Client: The target is thioredoxin from Listeria grayi.

Target sequence: MDIWARPDLEQAESLDKNFYVYFFTPMCGACQFASQLIEIIEQSDDWEQPLAKMDLNFVPEVAERLQITSVPALVFFENGKAKRISYDLGNISSIYDFFQK

Starting binder: PPEEEYTRRLARILMRGIIRLMEDREEQERFKEELVREDPEFQARVLRVLLEHMNGSSDFVRDFKEAYYEVRAEMRGSDGGSDRQ

Consultant: Every structure and every effect on binding here is a computed prediction, not a measurement.

Client: The first mutant makes two changes to the binder's first helix, G17H and R20T. What do the old residues touch?

Consultant: G17 grazes target I40, Q43 and S44. R20 lies against target Q43 and D45, hydrogen-bonding to the former's backbone and forming a salt bridge with the latter. The mutant scores far below the starting design, with no reliable placement on the target. Histidine may crowd the surface and threonine may fall short of it, but their effects can't be separated.

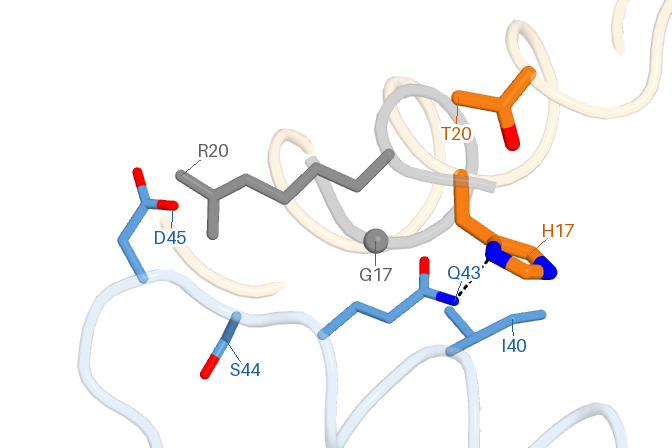
G17H and R20T near target I40, Q43, S44 and D45, with old side chains gray, new ones orange and target residues blue. Each close-up shows one of several predicted models, with close polar atoms joined by dashes; the description keeps to bonds found in a majority of the models.

Client: What about F60D? In the binder's fourth helix, F60 nestles against target F33, Q36, L37 and I40.

Consultant: It scores far below the starting design, still our incumbent, and its position is uncertain. That patch is mostly hydrophobic, so a small, charged aspartate probably covers it poorly and is costly to strip of water.

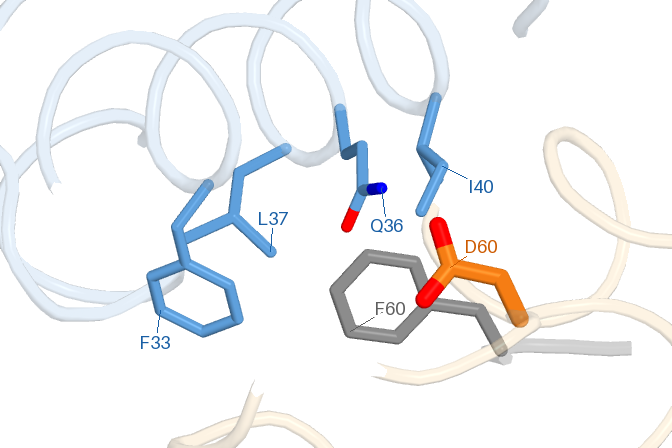
F60D with target F33, Q36, L37 and I40.

Client: Suppose we combine G17Q, L21A and F60A. Alongside the G17 and F60 contacts, binder L21 rests against target E39 and Q43.

Consultant: That scores far below the incumbent, with no dependable arrangement of the complex. The alanines remove hydrophobic surface while glutamine adds bulk near the target. Any of these could be responsible.

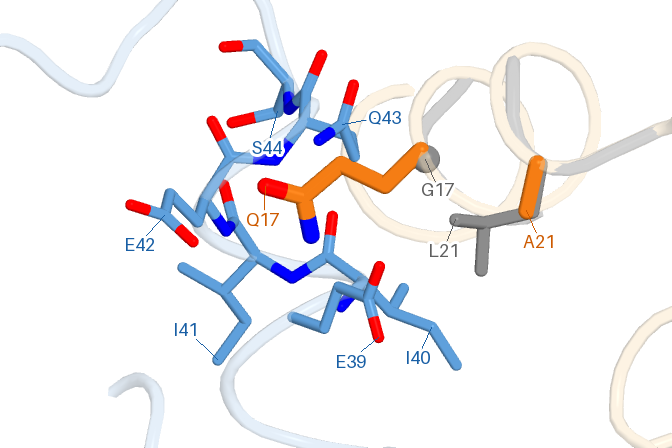
G17Q and L21A laid onto the earlier design's pose, with target E39, I40, I41, E42, Q43 and S44.

Client: And L10S, L51R and S58N? L10 meets target S93 and Y96, L51 in the third helix brushes target I92, and loop residue S58 skims target Q36.

Consultant: Together they score far below the incumbent, and the binder finds no convincing position. Making two leucines polar could disrupt the interface or the binder's own core, though no change is isolated.

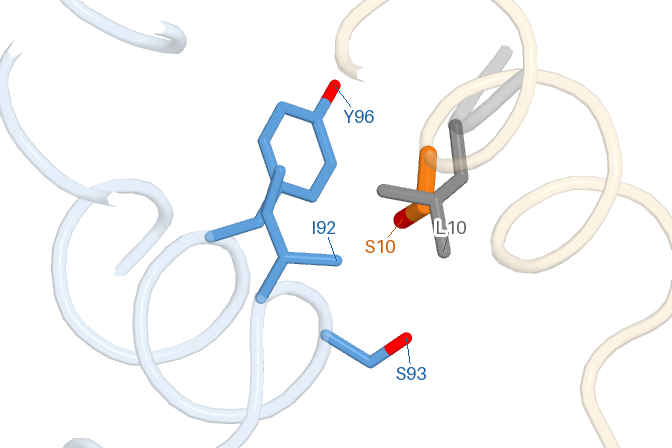
L10S with target I92, S93 and Y96.

Client: How does R20F fare, replacing the arginine that bonds to target Q43 and D45?

Consultant: It scores below the incumbent. F20 still leans on Q43, but the hydrogen bond and salt bridge are gone, as a phenyl ring can make neither. Binder L10, R16 and L21 also lose touch with target S93, S44 and E39, respectively. This polar edge seems to suit arginine better.

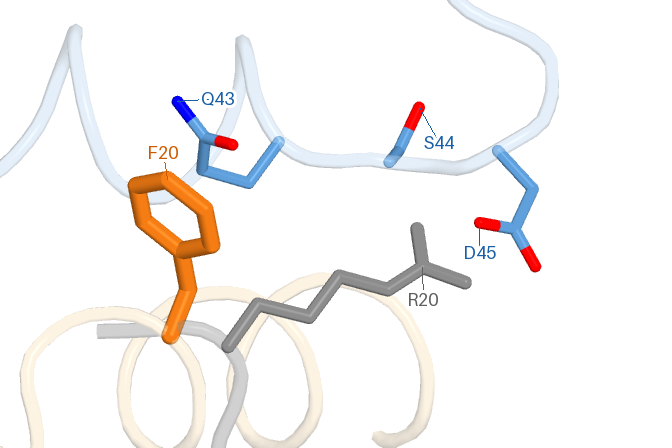
R20F with target Q43, S44 and D45.

Client: Take G17D alone, at the glycine just touching target I40, Q43 and S44.

Consultant: The mutant scores far below the incumbent and has no trustworthy bound structure. Glycine probably lets the helices approach closely, leaving little room for a side chain.

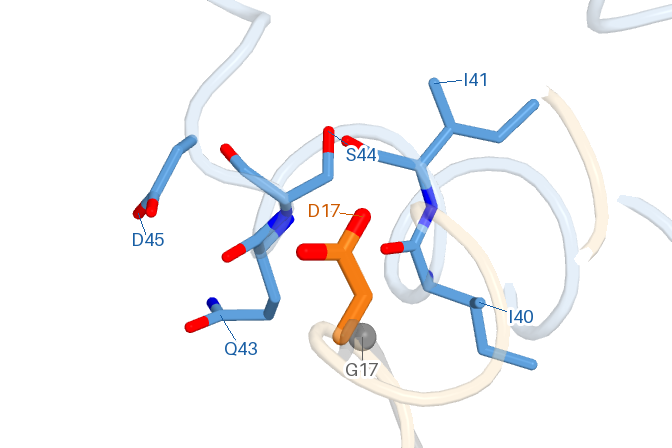
G17D laid onto the earlier design's pose, with target I40, I41, Q43, S44 and D45.

Client: What happens with L10F, where leucine sits against target S93 and Y96?

Consultant: It scores about level with the incumbent, so leucine stays. F10 keeps those partners and reaches target I92, while binder L21 loses target E39. There appears to be room for a larger hydrophobic group, but no net reward.

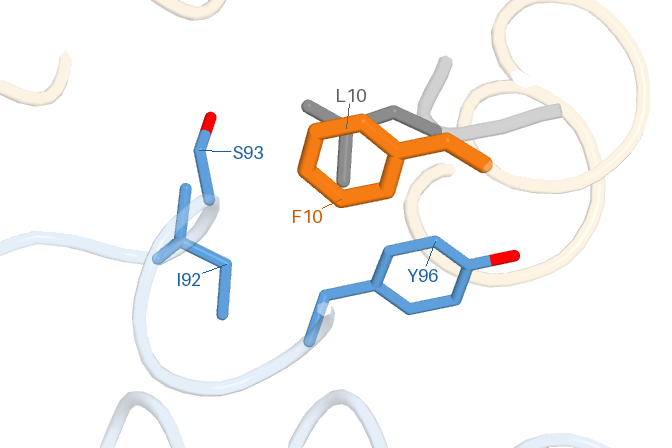
L10F with target I92, S93 and Y96.

Client: Now Y6I. Near the start of the first helix, Y6 lies against target Y96 and D97 and hydrogen-bonds to D97.

Consultant: This scores far below the incumbent, without a credible docking. Isoleucine can't make that bond, and its branched shape may fit badly, but the cause is uncertain.

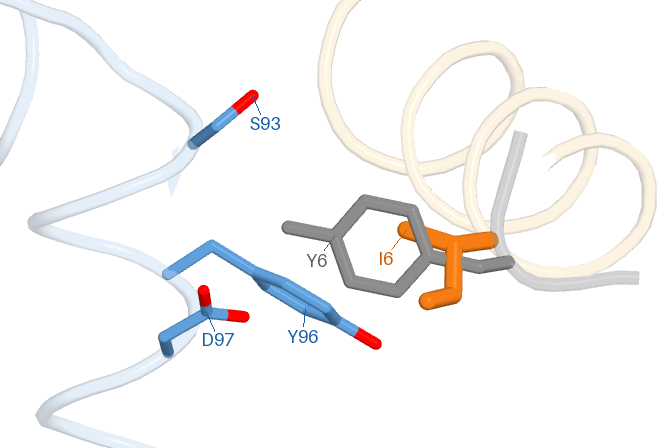
Y6I with target S93, Y96 and D97.

Client: And I13T? That isoleucine, also in the first helix, contacts target S44, D46 and Y96.

Consultant: It scores above the incumbent and takes its place. T13 stays against D46 and Y96 and adds a hydrogen bond to D46, although its S44 contact fades, as does binder L10's with target S93. Threonine likely suits this mixed site by offering a hydroxyl to the carboxylate while retaining a methyl group for packing.

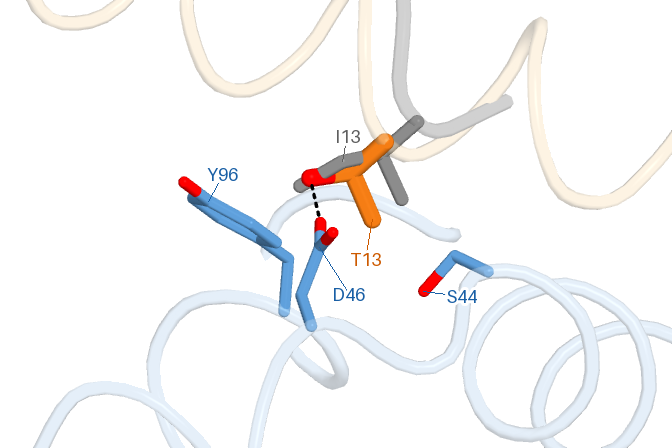
I13T with target S44, D46 and Y96.

Client: With T13 in place, what does Y6S do to the tyrosine's hold on target Y96 and D97?

Consultant: The mutant scores below the incumbent. S6 only brushes those residues and lacks the hydrogen bond, presumably because it is too short. That doesn't explain why isoleucine fares worse, though the backgrounds differ.

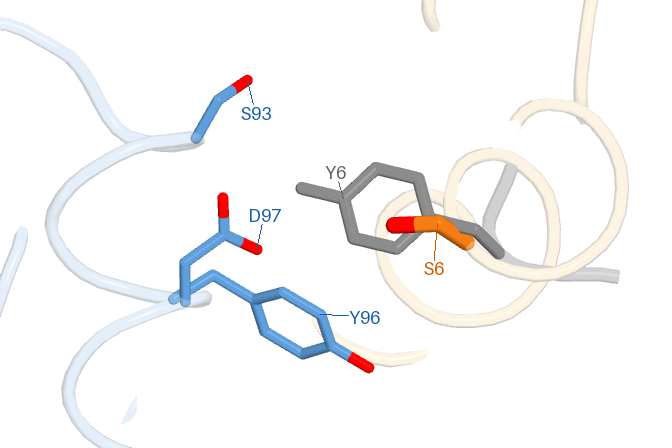
Y6S with target S93, Y96 and D97.

Client: How about S57N, at a loop serine that lightly touches target F33 and Q36?

Consultant: It scores much the same as the incumbent and isn't kept. N57 has no lasting partner on the target, and binder T13 rests less against target D46. The serine's glancing contacts seem to matter little.

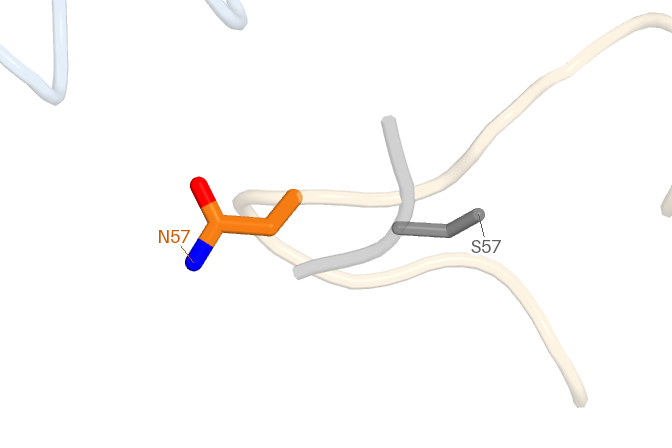
S57N, with the old binder laid onto the new pose and no target residue near enough to draw.

Client: Consider R9N, T13S and S57V. R9 now just grazes target Y96, T13 bonds to target D46 and lies against it and Y96, and S57 skims target F33 and Q36.

Consultant: The combination scores below the incumbent. N9 still grazes Y96, and V57 makes no consistent contact. S13 keeps the hydrogen bond and Y96 but fits less snugly against D46. The missing methyl may matter, though the other changes could too.

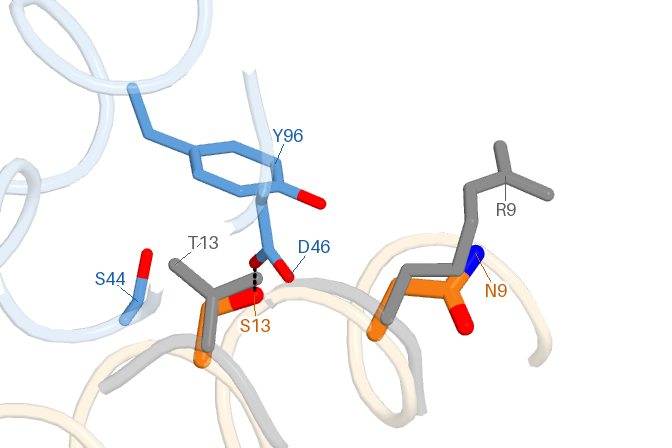
T13S and R9N with target S44, D46 and Y96.

Client: What of L14I with R16K? In the incumbent, L14 contacts target I40 and I92. R16 rests on target S44, hydrogen-bonds to its backbone and forms a salt bridge with target D46.

Consultant: This pair scores above the incumbent, and both are carried forward. K16 preserves the arginine's interactions, while I14 keeps only I92. Binder T13 gains contact with target W47, and binder M54 with I92. The helices may settle into a better fit, but neither change can take the credit alone.

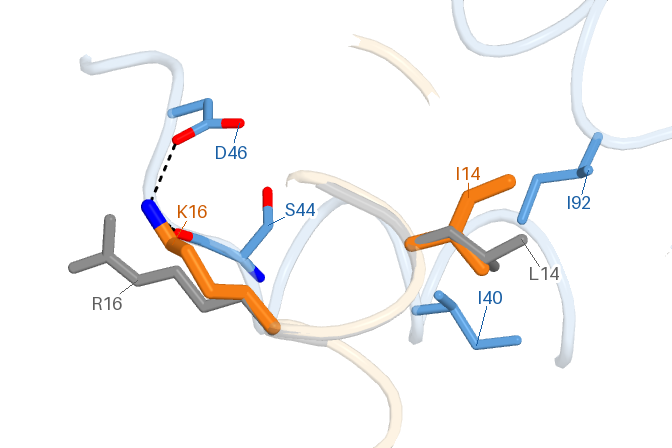
R16K and L14I with target I40, S44, D46 and I92.

Client: Then T13S with F60Y? T13 bonds to target D46 and touches target W47 and Y96, while F60 covers target F33, Q36, L37 and I40.

Consultant: Those score below the incumbent. S13 holds D46 and Y96 but loses W47, and Y60 retains only Q36 and I40. Binder R20 also loses a hydrogen bond to the target's S44 backbone. Either a missing methyl at 13 or a hydroxyl on the hydrophobic patch could account for it.

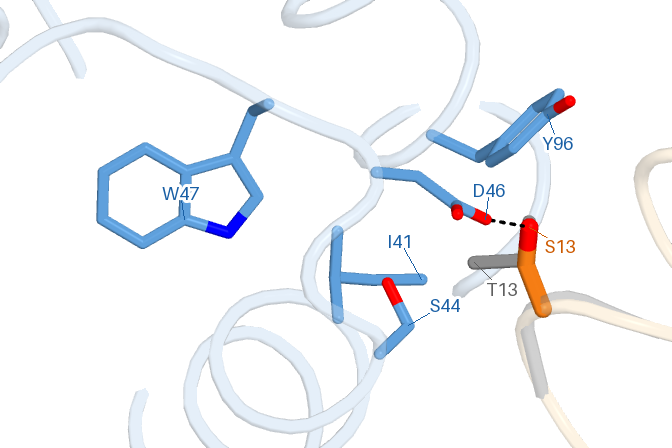
T13S with target I41, S44, D46, W47 and Y96.

Client: What about P1S, H53A and S58T? P1 at the binder's tip and H53 in its third helix have no regular target contact, and S58 brushes target Q36.

Consultant: The mutant scores above the incumbent and replaces it, bringing all three changes. None of the new residues touches the target consistently, so contacts don't explain the gain. An effect on the binder's own fold is possible.

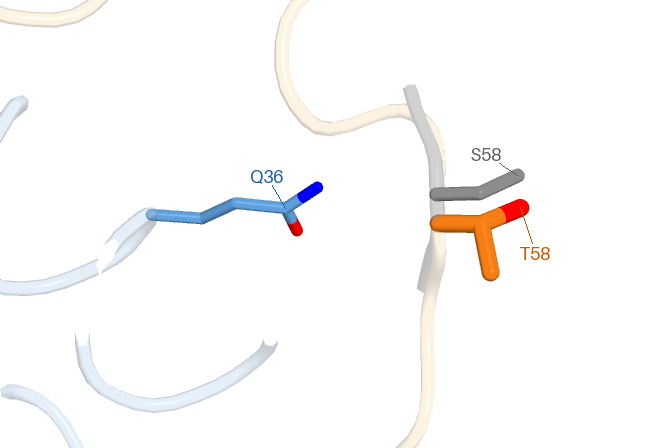
S58T with target Q36.

Client: And G17T on this background, where glycine still skims target I40, Q43 and S44?

Consultant: It scores far below the incumbent, leaving the complex poorly defined. Even a modest, uncharged side chain seems too much here.

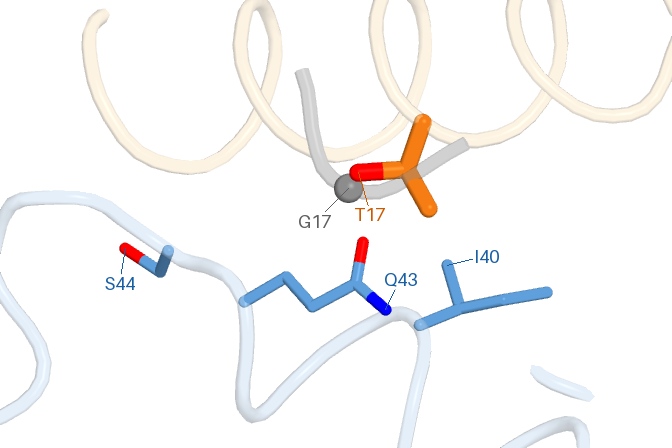
G17T with target I40, Q43 and S44.

Client: Try Y6A with L10M. Both old residues lie against target Y96, and Y6 also touches and hydrogen-bonds to target D97.

Consultant: They score roughly even with the incumbent, which stays. A6 merely grazes Y96, while M10 contacts both Y96 and target S93. Methionine might compensate, or alanine might suit the helix better than serine or isoleucine. Either way, the bond to D97 isn't always needed.

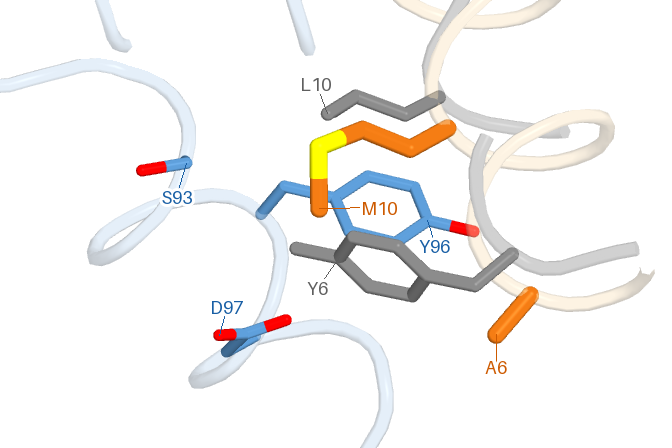
L10M and Y6A with target S93, Y96 and D97.

Client: How does G17L do, putting leucine at the glycine beside target I40, Q43 and S44?

Consultant: Far below the incumbent is where it scores, with no reliable bound arrangement. Since charged, polar and hydrophobic replacements all fare this way, lack of space is the likeliest reason.

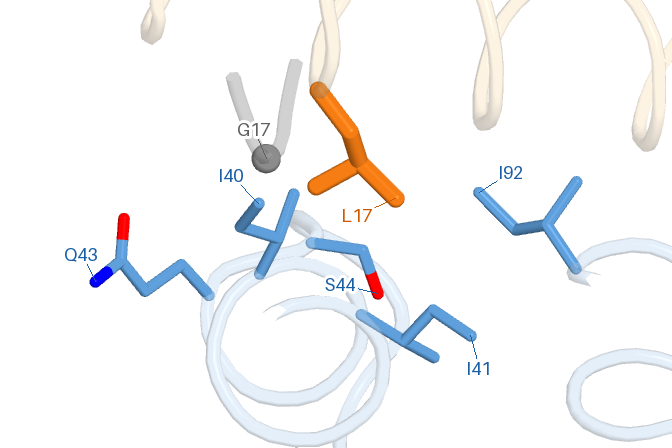
G17L with target I40, I41, Q43, S44 and I92.

Client: Which design comes out best overall?

Consultant: The one carrying P1S, I13T, L14I, R16K, H53A and S58T. It scores far above the starting design, and its interface is predicted with confidence.

Final binder: SPEEEYTRRLARTIMKGIIRLMEDREEQERFKEELVREDPEFQARVLRVLLEAMNGSTDFVRDFKEAYYEVRAEMRGSDGGSDRQ

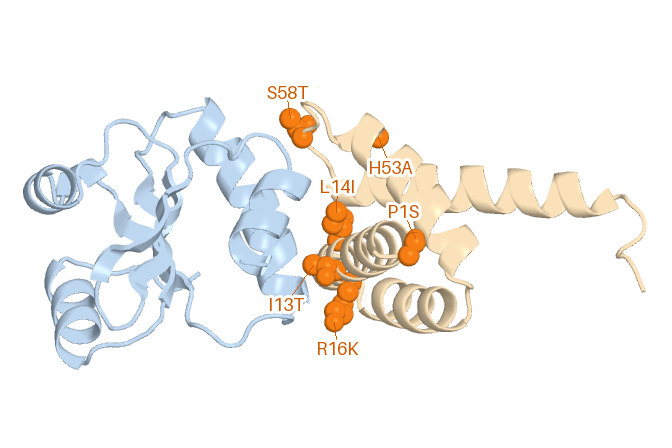
The final complex, with the target pale blue, the binder pale orange and side chains that differ from the start as orange spheres.

Client: So what does this target want from a binder?

Consultant: The predictions favor hydrophobic cover for its exposed helices: binder F60 over target F33, Q36, L37 and I40, binder I18 and L21 around target I40, and binder I14 and M54 against target I92. They favor glycine at binder position 17, apparently to let the helices come close.

Along the target's Q43 to D46 edge, they favor hydrogen-bond donors. Binder T13 bonds to D46 while resting against target Y96, K16 engages D46 and the S44 backbone, and R20 bonds to the Q43 backbone. Near target Y96 there is more latitude: binder position 10 accepts leucine or phenylalanine, and tyrosine is the safest choice at 6, although alanine is tolerated alongside M10.

They argue against adding a side chain at 17, aspartate at 60, phenylalanine at 20, and isoleucine or serine at 6. Serine at 13 and tyrosine or alanine at 60 also look unfavorable, though that evidence comes only from combined changes.